User: A methionine on a helix of this bacterial thioredoxin family protein sits against a helical minibinder.

The target is: MGLFEKKQENKAEVKAGNVLTIKVLGSGCKNCRMLLQNTRDAVSVMNLPAEIEYITDMQEIAKYGVMSMPALVVGEQVVSMGKVLKASEIQKLLNK

The starting binder is: PHLAQFMKLSIRELELMLMKHGEGLDYMAKNGAYEPGMTEEAYEDNFEIYEDIAEALRRKLAQ

Predicted complex (target, then binder):
Amino acid sequence: MGLFEKKQENKAEVKAGNVLTIKVLGSGCKNCRMLLQNTRDAVSVMNLPAEIEYITDMQEIAKYGVMSMPALVVGEQVVSMGKVLKASEIQKLLNK
Amino acid sequence: PHLAQFMKLSIRELELMLMKHGEGLDYMAKNGAYEPGMTEEAYEDNFEIYEDIAEALRRKLAQ
């Protein structure tokens, strides 16, 4: 019940805090799906509270200004483009 | 494959995307052999995206 007040403006305040938002931008190709799976594996191994989205809508992808796909977005920052990162590499990115 | 989605974008948006994805292809062509995870298949996939952007732009300019 009281959680409604905390949920309302979360869009404007999406930051790494309780649940990290991760997006995989891709054309739907095999490499894009492979990056998605590797991202899921990395989050699982780390027991990281994260929400992973797979974005294939080109109008939406265009807003990120990426130069290549697949791309990995953590929070609101594009952290990788044009690569199929292994789960271990993604873990390093998420650990900082 | 993605042409219909790109046709929904404006000419200006397509021009920007074309420029950015062109830079991406150039980077991959120059550096891909040395970057783990940047495969020839990834280059080919991105080339197809670039071609779809270019075709959408050509069609809009012809209207």

How do they meet?

Reply: That methionine is the target's Met58, beside the binder's first helix. The second helix reaches target Ala62 and Met67, the following loop meets Lys83 and Val84, and the third helix lies by Ser27, Asn31 and Met69. All structures and effects here come from comparing predicted interfaces, not from measurement. Each mutant alters the binder and is judged against the incumbent, the best design so far.

User: What does p.Glu35Arg/p.Gly37Pro/p.Glu41Leu do?

Reply: Computed binding goes down sharply. The binder loses its salt bridges from Glu35 to target Lys83 and from Glu41 to target Lys30. Proline, lacking an amide hydrogen, also fails to keep Gly37's backbone hydrogen bond with target Val84. Any of these losses could matter.

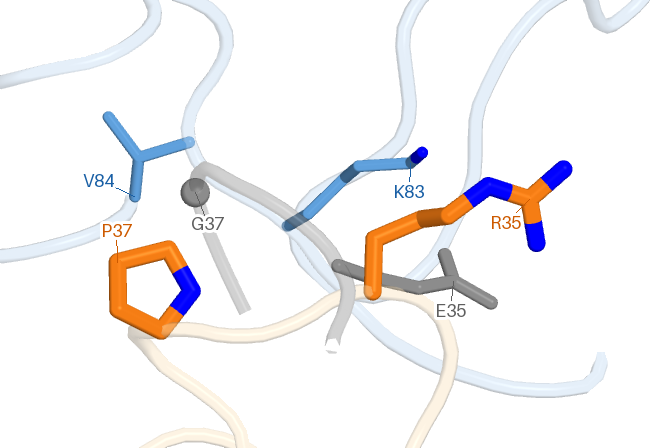
Binder p.Glu35Arg/p.Gly37Pro by target Lys83 and Val84, with old side chains gray, new ones orange and target residues blue. Each close-up shows one of several predicted models, with close polar atoms joined by dashes; the text goes by what most predictions agree on, which may be fewer bonds.

User: And p.Pro1Asn?

Reply: The modelled interface improves, making this the incumbent. Neither terminal residue touches the target consistently, so contacts leave the gain unexplained.

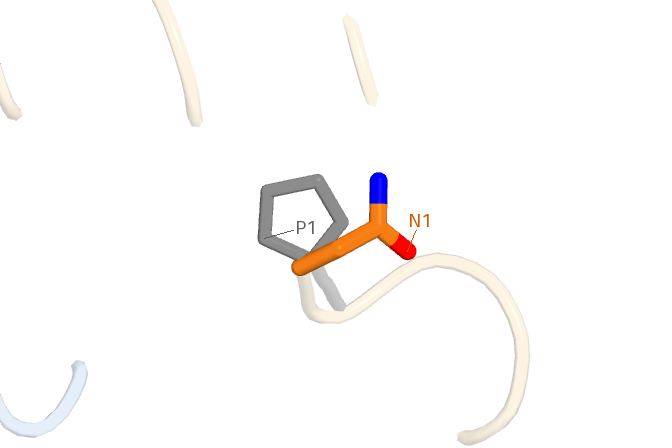
Binder p.Pro1Asn, with no target residue near enough to draw.

User: What about p.His2Pro/p.Leu9Met?

Reply: Computed binding goes up, and both mutations stay. Pro2 gives up histidine's hydrogen bond to the target's Ser27 backbone but still touches Met58. Flexible Met9 reaches Met58 as well as Gln59. Binder Gln5 gains a hydrogen bond to the Thr56 backbone and binder Glu13 one to Gln59, while Lys8 lets go. The patch may fit more closely, though neither mutation is isolated.

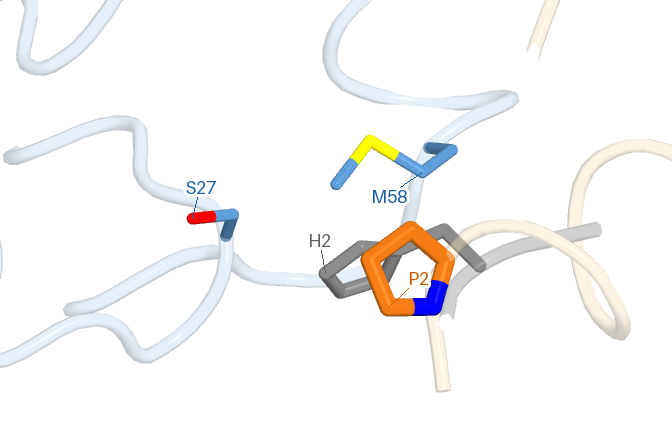
Binder p.His2Pro beside target Ser27 and Met58.

User: How does p.Gly24Arg/p.Gly37Tyr fare?

Reply: The modelled interface deteriorates severely, with no reliable placement of the binder. Gly24 lay just by target Met67, and Gly37 bonded to the Val84 backbone. Bulky side chains may not fit there.

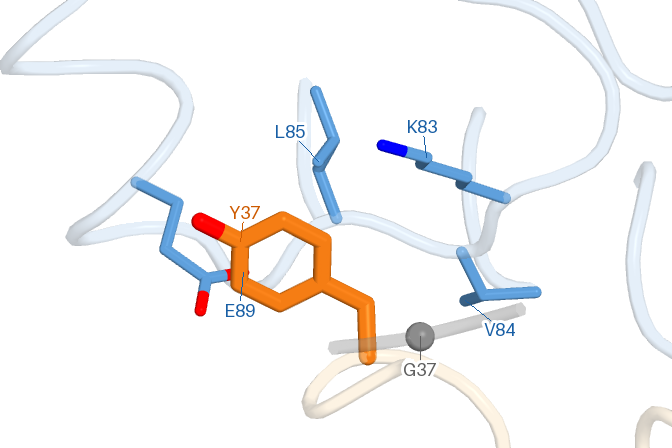
Binder p.Gly37Tyr near target Lys83, Val84, Leu85 and Glu89.

User: What happens with p.Glu23Lys?

Reply: Computed binding is essentially unchanged, so the incumbent stands. Both residues only graze target Met67, suggesting that charge matters little here.

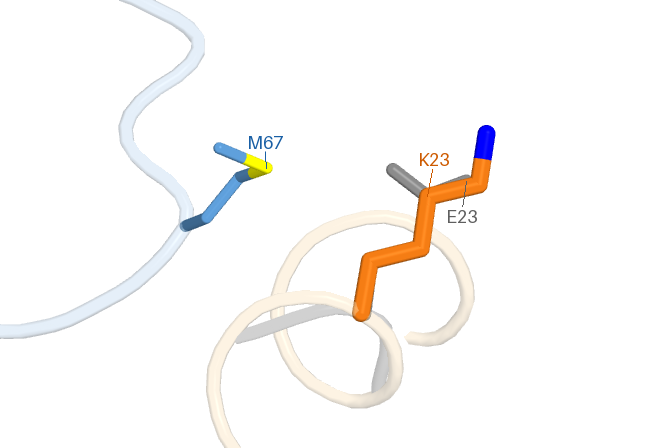
Binder p.Glu23Lys near target Met67.

User: And p.Met17Ile/p.His21Leu?

Reply: Computed binding goes down. Ile17 keeps target Ala62 and adds Met58, but Leu21 merely brushes Met67, which histidine rested against. Binder Pro2 also leaves Met58, and Gln5 loses its Thr56 bond. These losses apparently outweigh the new contacts.

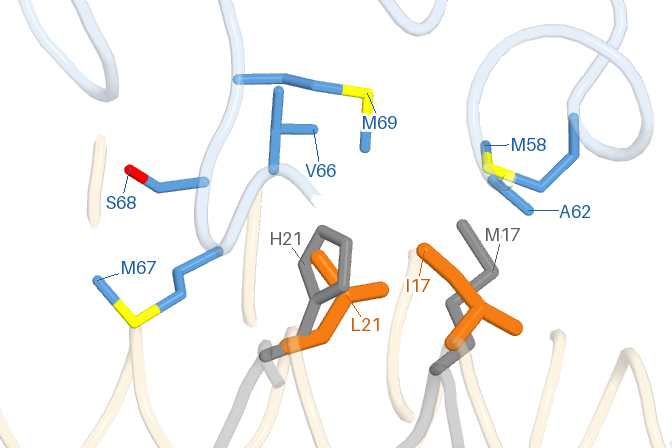
Binder p.Met17Ile/p.His21Leu with target Met58, Ala62 and Val66 through Met69.

User: What of p.Glu41Asp/p.Asn46Ala/p.Ile49Val?

Reply: The modelled interface deteriorates greatly. Every side chain shrinks: Asp41 hardly reaches target Asn31, Ala46 loses asparagine's Ser68 contact and hydrogen bond to the Met69 backbone, and Val49 keeps Met69 but loses Ser27. The third helix seems to need its reach.

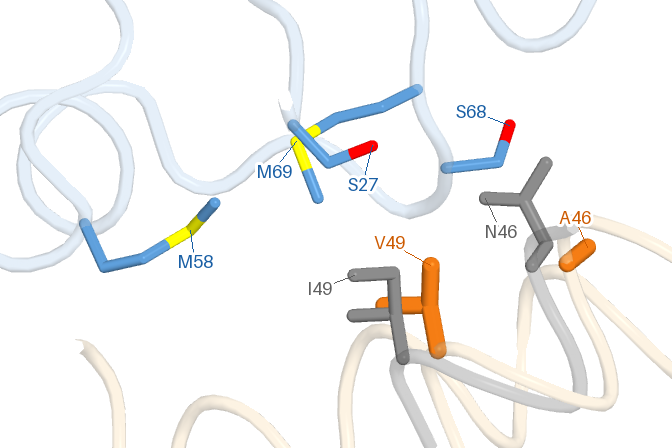
Binder p.Asn46Ala/p.Ile49Val by target Ser27, Met58, Ser68 and Met69.

User: How about p.Phe6Ile?

Reply: Computed binding goes down. Isoleucine still touches target Met58, but the Pro2 contact there, the Gln5 bond to Thr56 and Glu13's packing against Gln59 disappear. An aromatic ring suits methionine's sulfur and may seat the whole helix better.

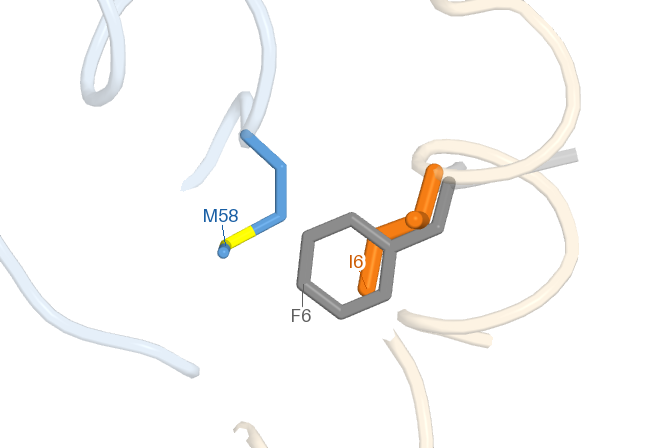
Binder p.Phe6Ile against target Met58.

User: And p.Lys20Gln/p.His21Asp?

Reply: The modelled interface deteriorates drastically, leaving the binder's position uncertain. Both original residues lay against target Met67. Shorter polar replacements, especially charged aspartate, plausibly cover that greasy side chain poorly.

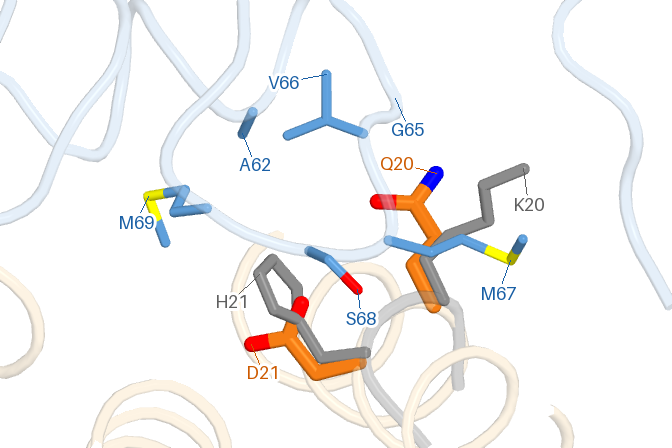
Binder p.Lys20Gln/p.His21Asp near target Ala62 and Gly65 through Met69.

User: What does p.Met38Leu/p.Ile49Lys do?

Reply: Computed binding goes far down, and no dependable arrangement emerges. Met38 lay along target Lys83, and Ile49 against Ser27 and Met69. Burying a charge beside Met69 is a likely cost, but Leu38 may contribute.

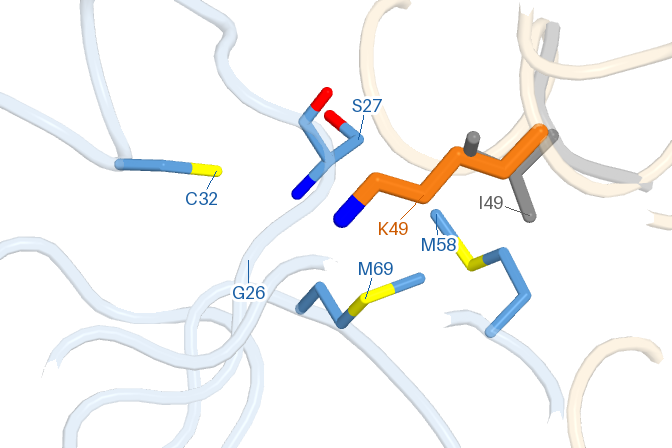
Binder p.Ile49Lys, overlaid on the incumbent's pose, near target Ser27, Cys32, Met58 and Met69.

User: What about p.Lys20Leu/p.Glu23Lys/p.Ala42Val?

Reply: The modelled interface improves, and this mutant becomes the incumbent. Leu20 touches target Gly65 as well as Met67, and Val42 settles against Asn31 and Gly82, which alanine scarcely reached. Lys23 remains peripheral and was neutral alone, so fuller packing at 20, 42 or both is the likelier cause.

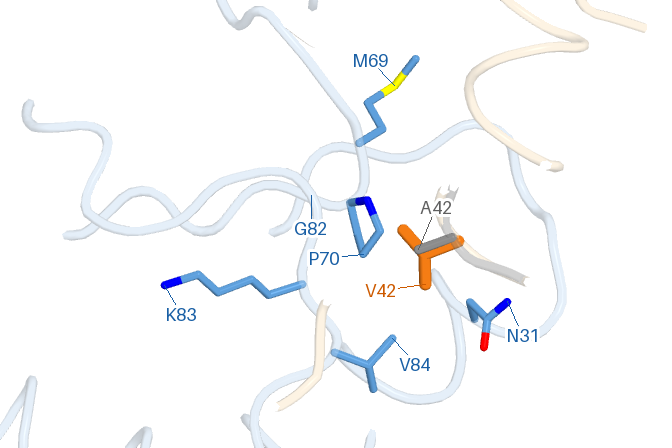
Binder p.Ala42Val among target Asn31, Met69, Pro70 and Gly82 through Val84.

User: And p.Glu35Tyr/p.Asp45Glu/p.Ile49Phe?

Reply: Computed binding goes down steeply. The binder shifts: Tyr35 trades the Lys83 salt bridge for target Met67 and Met81, and Phe49 leaves Ser27 and Met69 for Cys29. Glu45 keeps aspartate's bond to Asn31 and adds backbone bonds, but binder Gln5 loses its bonds to Thr56 and Met58. The new contacts apparently cannot compensate.

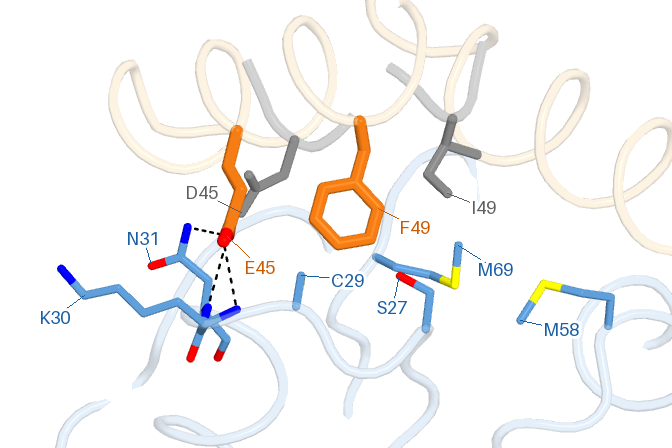
Binder p.Asp45Glu/p.Ile49Phe by target Ser27, Cys29, Lys30, Asn31, Met58 and Met69.

User: How does p.Met9Leu/p.His21Phe/p.Ile49Phe compare?

Reply: The modelled interface deteriorates heavily. Leu9 loses target Met58 and Gln59, and Phe21 loses Met67. Phe49 adds Met58 to isoleucine's contacts, but the binder moves and Gln5's bonds break again. Both shifted mutants carry Phe49, hinting that the ring is too large.

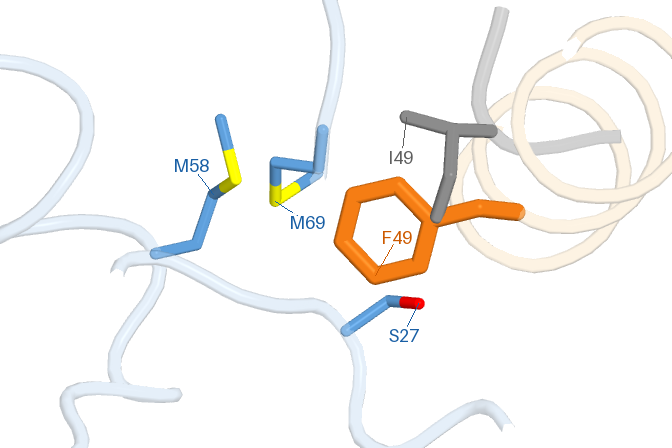
Binder p.Ile49Phe with target Ser27, Met58 and Met69.

User: What happens with p.Glu13Gln/p.Asn46His?

Reply: Computed binding goes down a long way. Gln13 loses the hydrogen bond to target Gln59. His46 stays against Ser68 but bonds to the backbone of Met67 instead of Met69. Both sites may depend on exact polar geometry.

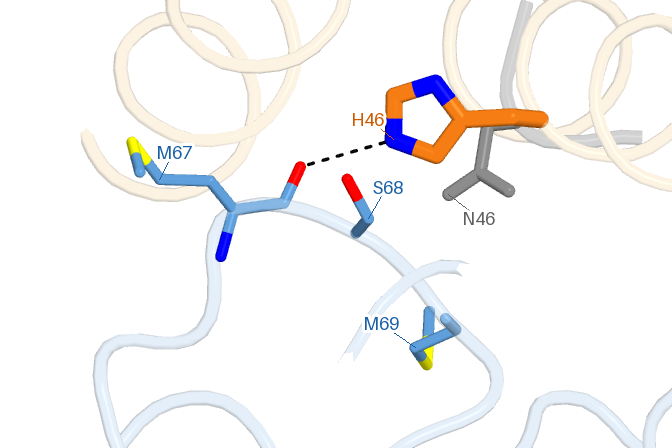
Binder p.Asn46His beside target Met67, Ser68 and Met69.

User: And p.Gly37Ala/p.Met38Arg/p.Val42Gly?

Reply: The modelled interface deteriorates substantially. Ala37 loses the backbone bond with target Val84, Arg38 leaves Lys83 and brings positive charge near Lys30, and Gly42 gives up valine's packing. Repulsion and lost fit probably combine.

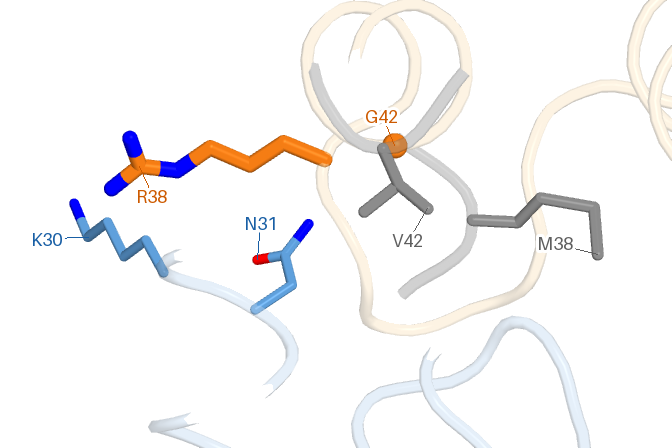
Binder p.Met38Arg/p.Val42Gly near target Lys30 and Asn31, with the old binder overlaid on the new pose.

User: What of p.Leu20Arg/p.Val42Thr?

Reply: Computed binding holds about level, and the incumbent remains. Arginine's long stem preserves the contacts with target Gly65 and Met67. Threonine, shaped like valine, keeps Asn31 and hydrogen-bonds to the Gly82 backbone. Size may count for more than hydrophobicity at these positions.

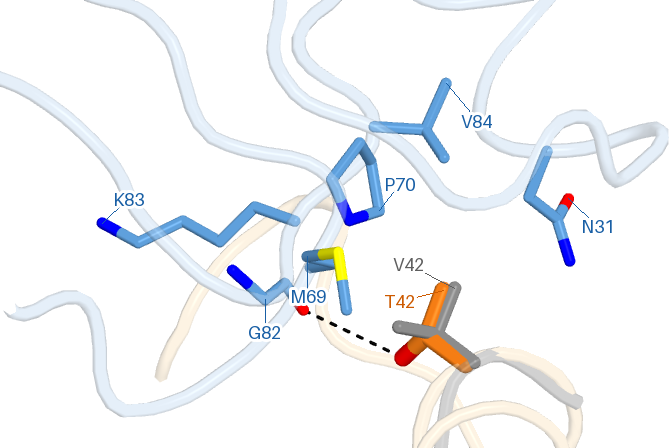
Binder p.Val42Thr among target Asn31, Met69, Pro70 and Gly82 through Val84.

User: And p.His21Asp/p.Met38Tyr/p.Glu41Leu?

Reply: Computed binding goes down drastically, with no trustworthy docking. His21 had covered target Met67 and Met38 had lined Lys83, while Glu41 only skimmed Asn31. Asp21 appears in an earlier mutant with the same fate, making it a suspect, though never alone.

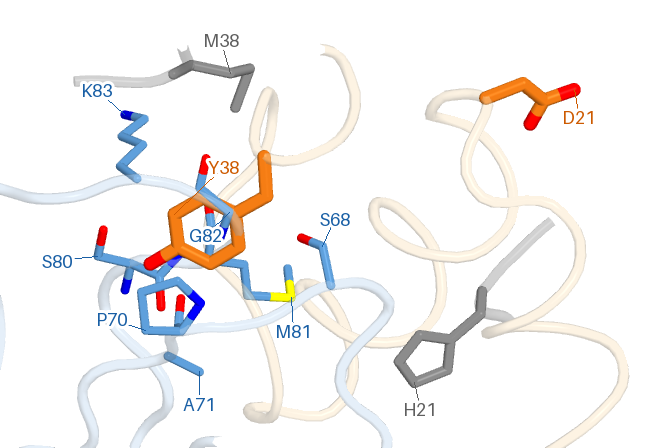
Binder p.His21Asp/p.Met38Tyr, overlaid on the incumbent's pose, near target Ser68, Pro70 and Ser80 through Lys83.

User: Which design comes out best?

Reply: The one carrying p.Pro1Asn/p.His2Pro/p.Leu9Met/p.Lys20Leu/p.Glu23Lys/p.Ala42Val. Its interface is confidently predicted, and its computed binding is far above the start's.

Its sequence is: NPLAQFMKMSIRELELMLMLHGKGLDYMAKNGAYEPGMTEEVYEDNFEIYEDIAEALRRKLAQ

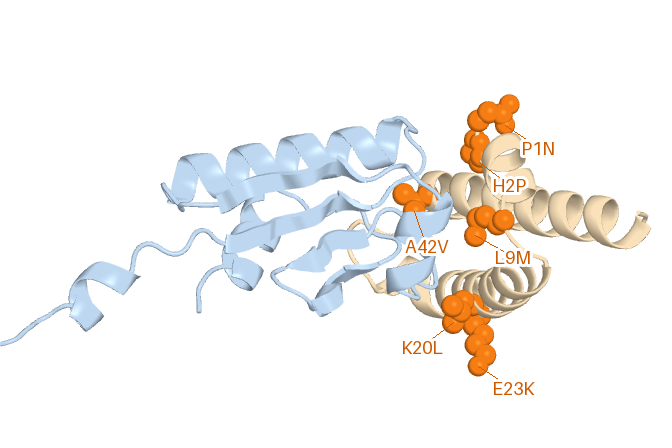
The final complex, with the target pale blue, the binder pale orange and side chains changed from the start as orange spheres.

User: What does this target want from a binder?

Reply: The predictions favor covering its methionines and hydrogen-bonding to the backbone nearby. Around target Met58 and Gln59, that means the binder's aromatic Phe6, with Pro2, Met9 and the polar Gln5 and Glu13. Target Met67 suits His21 and leucine or arginine at 20, while Met69 suits aliphatic Ile49 and hydrogen-bonding Asn46. Valine or threonine at 42 fits between target Asn31 and Gly82. By Lys83 and Val84, the favored loop keeps acidic Glu35, flexible Met38 and Gly37.

The predictions disfavor isoleucine at 6. On weaker evidence, since these mutations come in groups, they also argue against replacing His21, Gly37 or Asn46, putting charge or a ring at 49, and bringing positive residues near target Lys30 and Lys83.